# Changing a minibinder against a PPOX class F420-dependent oxidoreductase

Target, a PPOX class F420-dependent oxidoreductase from Actinomycetes: MAPGPPGVRQRPAPHLVRPVADRGAPPADRAAQRLIRRRSYSGPVTPLLALADRRFVSLTTFRRSGAPVSTPVWVGRHGDGLVVLTPVGSGKVKRLRSDPRVELRPCGRFGAVEDGVEPLPGTAEVREAPADVVRARATIRRAYPVESRVVLGMERLVERLRGRPRTARLALHISGA

Starting binder: MSKKEKKELIDFIFDVLSIFFSLFFDKYPPDKLPEVLEEIRKNKMGDLEAVKYMFKHYLKAKKKLK

The predicted pose of the binder on its target:
Amino acid sequence: MAPGPPGVRQRPAPHLVRPVADRGAPPADRAAQRLIRRRSYSGPVTPLLALADRRFVSLTTFRRSGAPVSTPVWVGRHGDGLVVLTPVGSGKVKRLRSDPRVELRPCGRFGAVEDGVEPLPGTAEVREAPADVVRARATIRRAYPVESRVVLGMERLVERLRGRPRTARLALHISGA
Amino acid sequence: MSKKEKKELIDFIFDVLSIFFSLFFDKYPPDKLPEVLEEIRKNKMGDLEAVKYMFKHYLKAKKKLK
Repeated sequence: MAPGPPGVRQRPAPHLVRPVADRGAPPADRAAQRLIRRRSYSGPVTPLLALADRRFVSLTTFRRSGAPVSTPVWVGRHGDGLVVLTPVGSGKVKRLRSDPRVELRPCGRFGAVEDGVEPLPGTAEVREAPADVVRARATIRRAYPVESRVVLGMERLVERLRGRPRTARLALHISGA
Repeated sequence: MSKKEKKELIDFIFDVLSIFFSLFFDKYPPDKLPEVLEEIRKNKMGDLEAVKYMFKHYLKAKKKLK
């Protein structure tokens, strides 16, 4: 994140400027829960890992033309990277199979990014193995315990009412560039 | 329910709906999501307006699914 570590350039406000631009930071008890879970990883908190403290992250993937496509996602911390749980057949998965580069920014629930926020570059690996999907699902469920169940429940209800098969999921593992 | 708890519930509802529609539009059809998000941004939609807009497009998209 462009307003990332304390040594990076800050807003014009005086020394009361927060070292990290935490606009849209999660509620305090959710932030504490995320930090506790993330601290099972014993390495340093990098700018990439700090994004797991945000409620929404804008994930940018690229078309073959190079054109960027940005969408809000939930991220969870796993090891020294981030995980995203996403449907098979999604646009982001198709793009990542062609180009694994990503850019990340904190964002609002509809993907809005604050002006002046620099993208954090990274690489996303698509992981389809059942063990990887189970771990990513557990990670996202811990970060969003009620929200994830409600979203999945709504999706399953719609699928059953429309006679559609269950949506298969896969995991994206995001590491630094 | 306290005023703080009501605000948290409202935020929860909008967060859930935004992610639900985002996951749907990222698949049905692929690449619909950027269009929807750009329209929300361009028109400076508030939370309720944005969710209503996403729901409208969700209903249109569902009619094309069998």

All structures and outcomes here are computed predictions about the interface, not laboratory measurements.

## Design 1

What does Val16→His + Asp47→Val do to the starting binder?

Result: Predicted binding is much weaker. Binder Val16 originally rests against target Glu147, Val150 and Val151, while binder Asp47 forms a salt bridge with target Arg109. The variant cannot be placed reliably, so damage to either contact is only an inference. The start remains the running best.

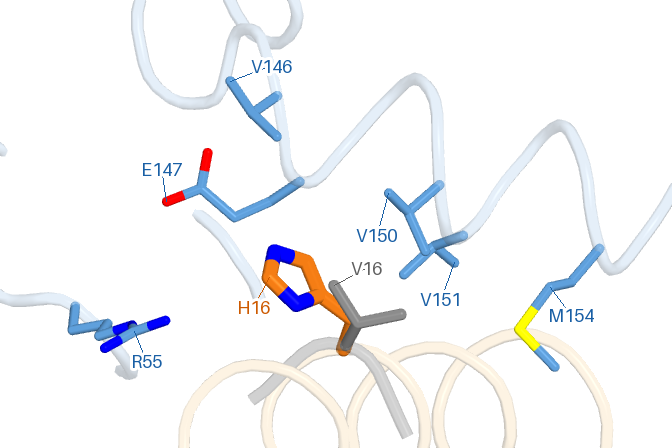
Val16→His near target Glu147, Val150 and Val151, with the old side chain gray, the new one orange and target residues blue. The close-ups each come from a single predicted structure, whose polar contacts are dashed; the discussion ignores those that don't recur across predictions.

## Design 2

How does the starting binder fare with Asp15→Glu + Lys66→Arg?

Result: Computed binding goes down sharply. Binder Asp15 pairs with target Arg55 and Arg109. The longer Glu keeps the Arg55 bridge, loses the other and lies near target Glu147, which may repel it. Binder position 66 only grazes the target with either side chain.

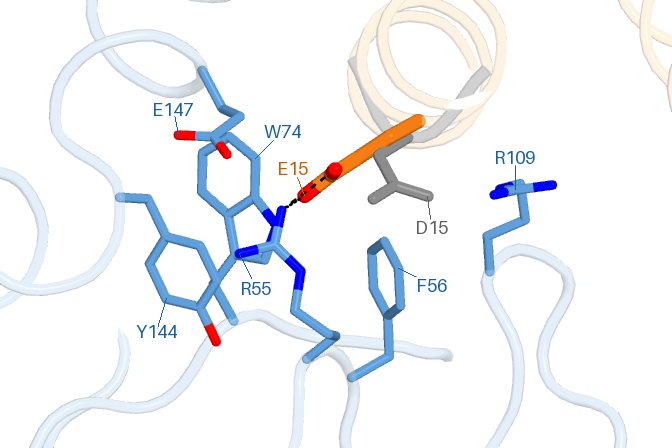
Asp15→Glu among target Arg55, Phe56, Arg109 and Glu147.

## Design 3

What follows from Lys27→Glu + Leu33→His?

Result: The predicted effect is strongly negative. In the running best, binder Lys27 brushes the target around Pro87 to Ser90, and binder Leu33 leans on target Thr71. No dependable arrangement emerges for the variant, leaving the roles of charge reversal and altered packing unresolved.

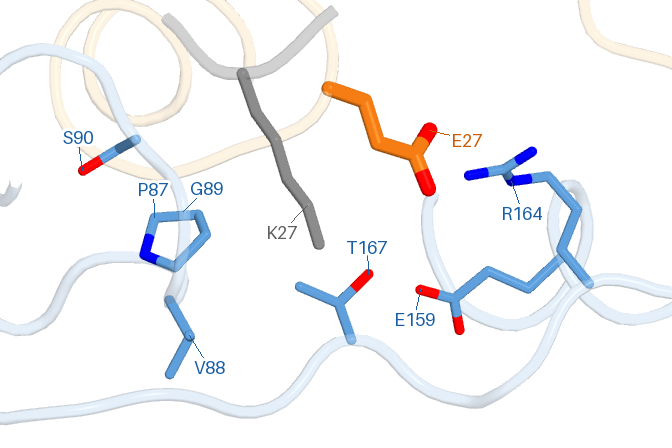
Lys27→Glu overlaid on the earlier pose, beside target Pro87, Val88, Gly89 and Ser90.

## Design 4

Does Asp15→Asn + Ser18→Met raise or lower predicted binding?

Result: Predicted binding is weaker. Neutral Asn15 in the binder's first helix trades salt bridges to target Arg55 and Arg109 for a hydrogen bond to Arg109. Binder Met18 adds packing against target Pro72, which may be too little to offset the lost charge pairing.

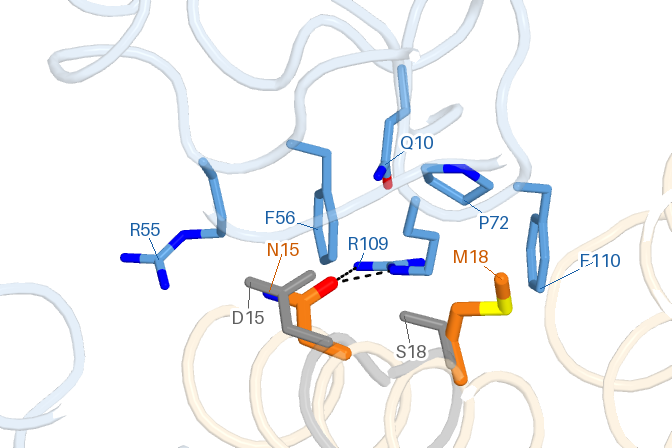
Asp15→Asn + Ser18→Met with target Arg55, Phe56, Pro72, Arg109 and Phe110.

## Design 5

How does Leu33→Asn + Asp47→Trp compare with the running best?

Result: Computed binding falls a long way. The changes remove a hydrophobic partner for target Thr71 and an acidic partner for target Arg109. Either loss could matter, but the variant's position is too uncertain to assign new contacts.

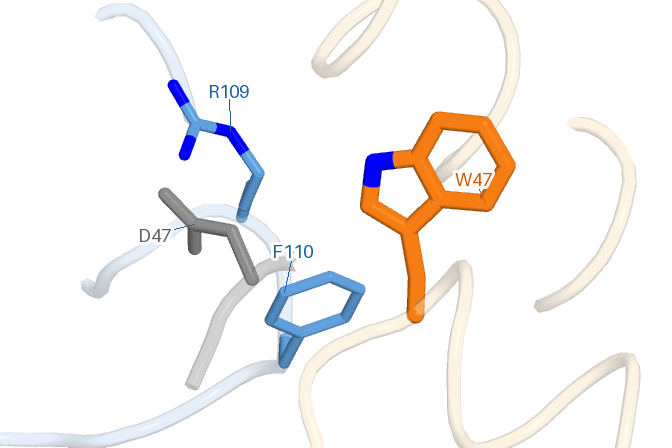
Asp47→Trp superimposed on the earlier pose, near target Arg109 and Phe110.

## Design 6

What happens with Phe14→Glu + Ser22→Thr in the first helix?

Result: Predicted binding is far weaker. Binder Phe14 normally lies against target Arg109, and binder Ser22 just reaches target Pro72. Glu might seem a natural partner for arginine, but it lacks the ring's broad packing surface. With no reliable model of this complex, that explanation is tentative.

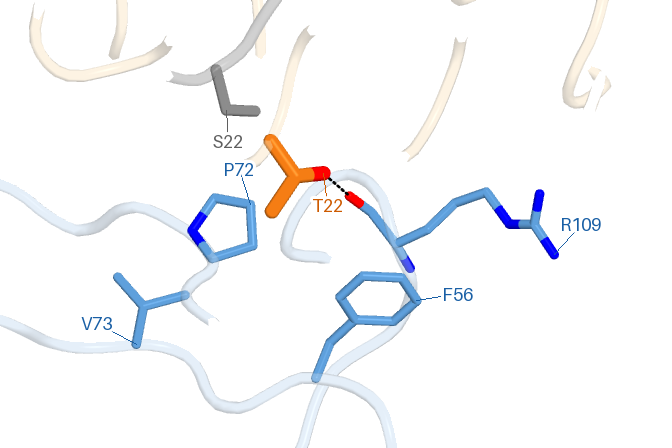
Ser22→Thr beside target Phe56, Pro72 and Val73.

## Design 7

What is the predicted effect of Phe20→Leu + Met54→Tyr?

Result: It is strongly negative. Binder Phe20 sits against Met154 and Glu155 on a target helix, and binder Met54 meets target Phe110. Shrinking one side chain and enlarging the other could spoil either fit, though the variant's contacts cannot be established.

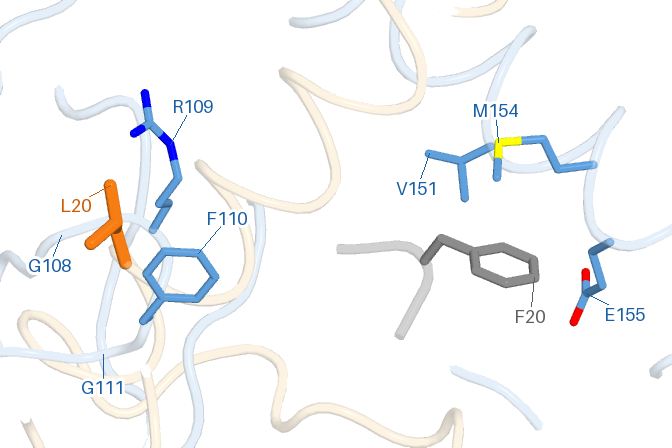
Phe20→Leu overlaid on the earlier pose, with target Val151, Met154 and Glu155.

## Design 8

Which way does Pro30→Trp + Ala50→Met move computed binding?

Result: It goes down steeply. Pro30, in a binder loop, skims target Gly89, while Ala50, in the binder's third helix, touches target Phe110. Both replacements are bulkier and may crowd their surroundings, but there is no trustworthy placement to confirm this.

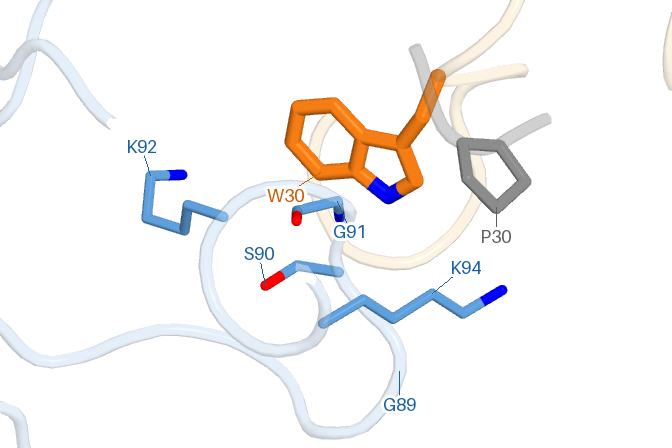
Pro30→Trp set onto the earlier pose, near target Gly89, Ser90, Gly91 and Lys92.

## Design 9

What comes of Ser18→Trp + Lys66→Asn?

Result: Predicted binding weakens greatly. Binder Ser18 contacts target Arg109 and Phe110; Trp keeps Phe110 and reaches target Phe56 and Pro72, but leaves Arg109. Binder Val51 also loses Phe110, and binder position 66 gives up its faint contacts. The large ring may disturb the fit around this target loop.

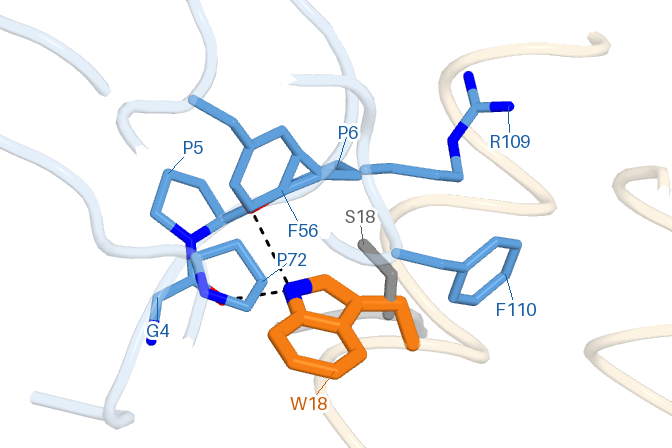
Ser18→Trp among target Phe56, Pro72, Arg109 and Phe110.

## Design 10

How does the binder respond to Phe20→Met + Leu37→Gly?

Result: The predicted effect is large and negative. Binder Met20 retains target Met154 but not Glu155. In the binder's second helix, Gly37 has no side chain to replace leucine's packing against target Thr71, Pro72 and Phe110. The binder shifts and its Val16 loses target Glu147 and Val151, suggesting that the loosening spreads.

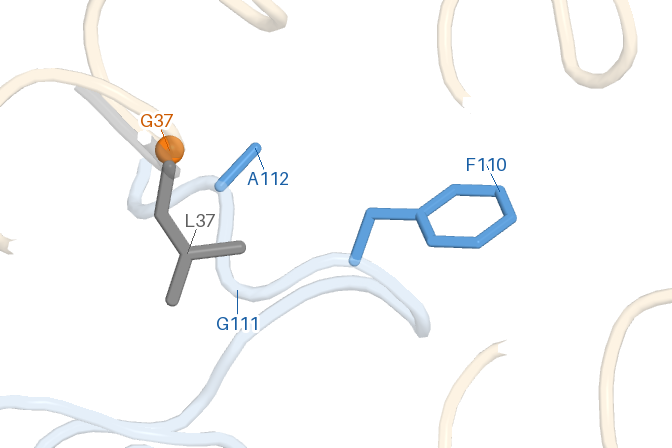
Leu37→Gly near target Phe110, Gly111 and Ala112, with the old binder overlaid on the new pose.

## Design 11

What does Glu8→Lys + Leu23→Asp do?

Result: Predicted binding is stronger, and both changes enter the running best. Binder Asp23 preserves leucine's contact with target Pro87 and adds a salt bridge to target Arg169. Binder position 8 has no persistent target contact before or after. The new charge pair is a plausible reason, although neither change is tested alone.

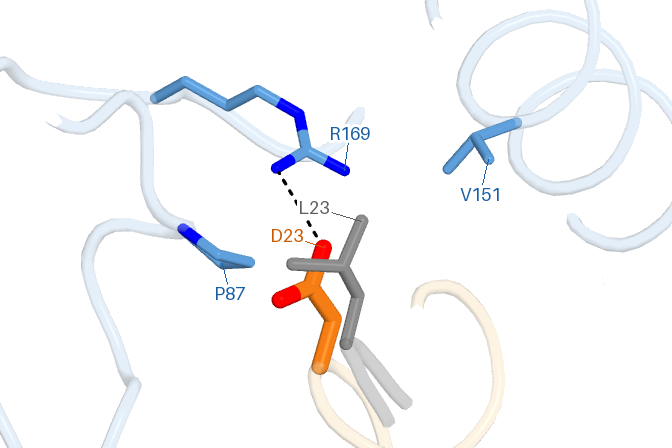
Leu23→Asp with target Pro87, Val151 and Arg169.

## Design 12

How does the new running best fare with Asp31→Ala + Tyr58→Leu?

Result: Computed binding drops sharply. From a binder loop, Asp31 forms salt bridges with target Arg63 and Arg95, and Ala makes neither. Binder Leu58 also lacks tyrosine's glancing contact with target Val158. The lost bridges seem the likelier cause.

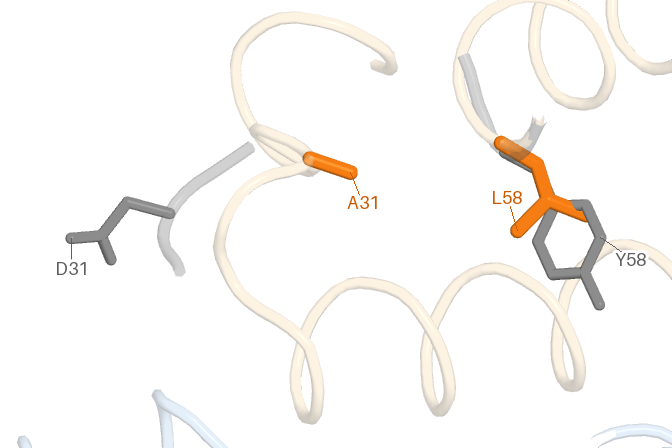
Asp31→Ala + Tyr58→Leu, with the old binder overlaid on the new pose and no target residue within drawing range.

## Design 13

What is the outcome of Ser18→Glu + Asp26→His?

Result: Predicted binding is much weaker. In the running best, binder Ser18 hydrogen-bonds to the backbone of target Arg109, a bond Glu lacks. Binder Asp26 has a backbone hydrogen bond with target Gly91 and salt bridges to target Lys92 and Arg95; His only touches target Ser90 and hydrogen-bonds to Lys92. The binder shifts, perhaps because this basic patch loses an acidic anchor.

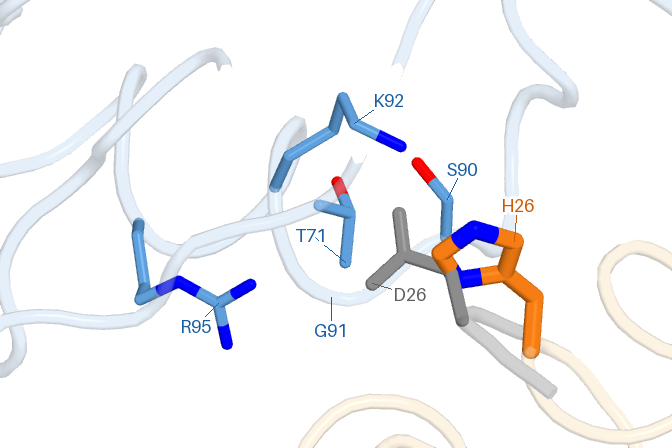
Asp26→His beside target Ser90, Gly91, Lys92 and Arg95.

## Design 14

Where does Asp11→Tyr + Phe12→Tyr take computed binding?

Result: It stays about level, and neither change is kept. Binder Tyr11 exchanges a salt bridge to target Arg109 for a backbone hydrogen bond with that residue. Binder Tyr12 holds target Glu147 but loses Val146. This end of the helix appears tolerant, unless the changes offset each other.

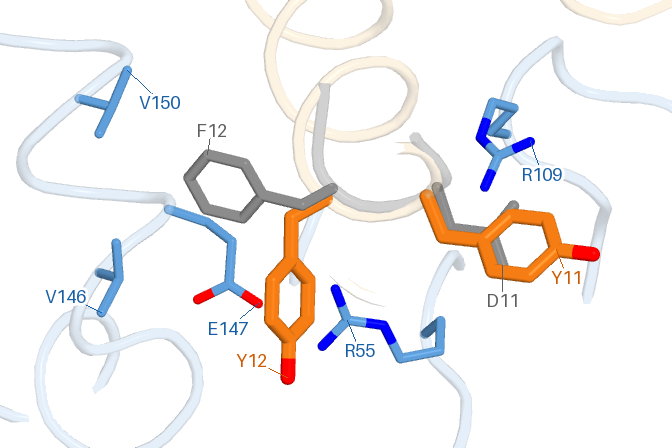
Asp11→Tyr + Phe12→Tyr near target Arg109, Val146 and Glu147.

## Design 15

What follows from Val16→Asn + Lys66→Trp?

Result: The predicted effect is heavily negative. Binder Asn16 loses valine's packing against target Glu147, Val150 and Val151. The binder moves, and its Asp31 separates from target Arg63. Binder Trp66 removes a positive charge near target Arg162 but finds no lasting contact. Together with design 1, this suggests that polar side chains suit binder position 16 poorly.

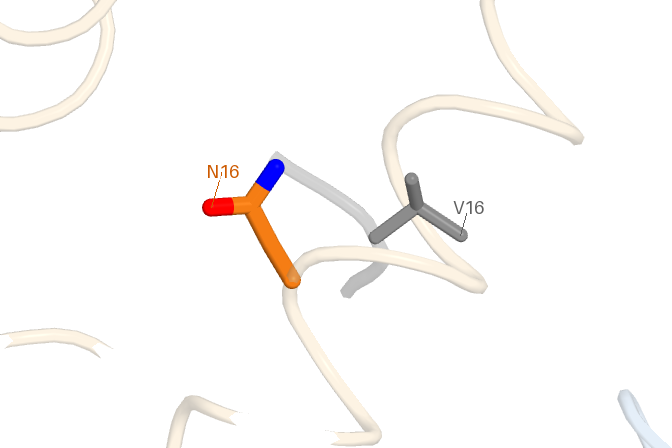
Val16→Asn, with the old binder superimposed on the new pose and no target residue near enough to show.

## Design 16

How does Ala50→Val + Tyr58→Met compare with the running best?

Result: Computed binding goes down. Binder Val50 still meets target Phe110, but binder Leu37, Ile40 and Val51 all lose that ring, as though the branched side chain pushes it out of reach. Binder Met58 drops a light contact with target Val158, which binder Phe20 now touches.

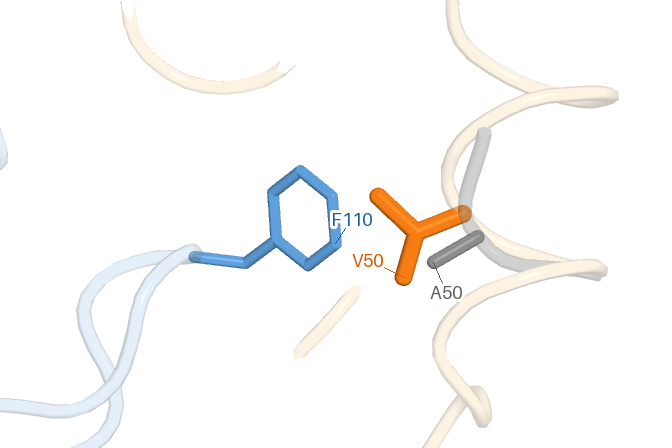
Ala50→Val next to target Phe110.

## Design 17

What happens with Ile19→Met + Phe20→Tyr?

Result: The predicted effect is positive, and both changes are carried forward. Binder Met19 keeps target Phe56, Val73 and Trp74 but releases Val151. Binder Tyr20 takes up Val151 while retaining target Met154 and Glu155. Elsewhere, binder Lys27 gains a hydrogen bond to target Thr167, and losses include binder Asp26's bridge to target Arg95. The new pair may fit this largely hydrophobic surface better, but their contributions cannot be separated.

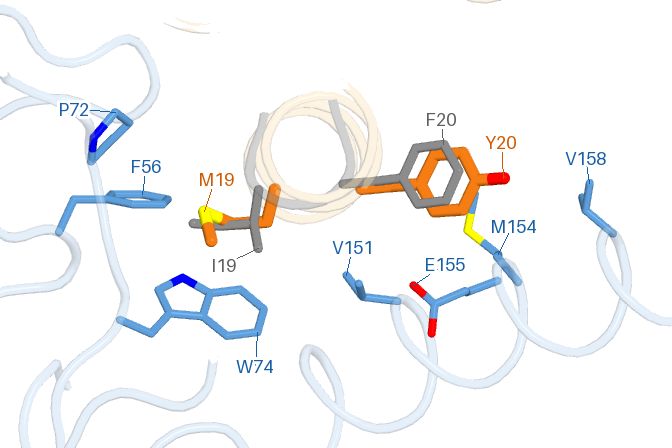
Ile19→Met + Phe20→Tyr among target Phe56, Trp74, Val151, Met154 and Glu155.

## Design 18

Does Phe25→Leu + Ala50→Gly raise or lower computed binding?

Result: Computed binding goes up, making this the running best. Binder position 25 has no sustained target contact either way, and binder Gly50 only brushes target Phe110, where Ala packed. Binder Asp26 and Lys27 gain hydrogen bonds to the backbones of target Lys92 and Val88, respectively, while Lys27 leaves target Pro87 and Thr167. A subtle resettling may help, since contacts at the changed positions do not explain the gain.

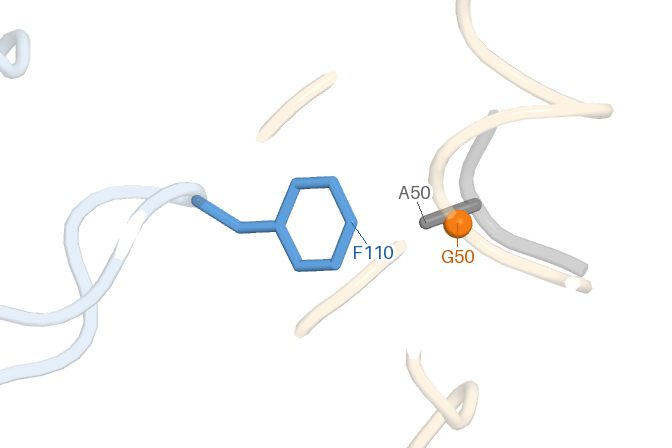
Ala50→Gly beside target Phe110.

## The overall best

Design 18 is the overall best, with far stronger predicted binding than the start. It carries Glu8→Lys + Ile19→Met + Phe20→Tyr + Leu23→Asp + Phe25→Leu + Ala50→Gly.

Final binder: MSKKEKKKLIDFIFDVLSMYFSDFLDKYPPDKLPEVLEEIRKNKMGDLEGVKYMFKHYLKAKKKLK

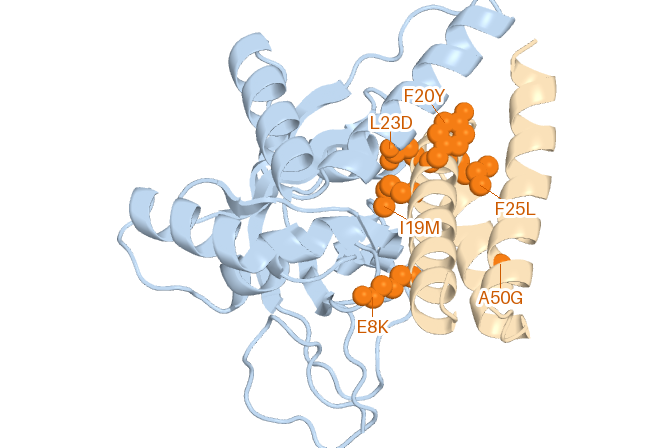
The whole final complex, with the target pale blue, the binder pale orange and side chains that differ from the start as orange spheres.

## What this target wants from a binder

Because the changes come in pairs, preferences at single positions are inferences.

The predictions favor acidic side chains facing the target's basic residues: binder Asp15 at target Arg55 and Arg109, binder Asp47 at target Arg109, binder Asp23 at target Arg169, binder Asp26 at target Lys92, and binder Asp31 at target Arg63 and Arg95.

They also favor close nonpolar packing. On the binder's first helix, that means a compact Val16, a hydrophobic Met19 and an aromatic Tyr20 across target Phe56, Trp74 and the helix bearing Val150 and Met154, with binder Phe14 against target Arg109. Binder Leu33 covers target Thr71, and binder Leu37, Ile40, Val51 and Met54 surround target Phe110. Small side chains at binder positions 18 and 50 appear to leave that ring room, while binder positions 11 and 12 tolerate a pair of tyrosines.

In the binder, the predictions argue against neutralizing the five acids above, lengthening Asp15, adding bulk at 18 or 50, making 14, 16 or 33 polar, and removing the ring at 20 or the side chain at 37.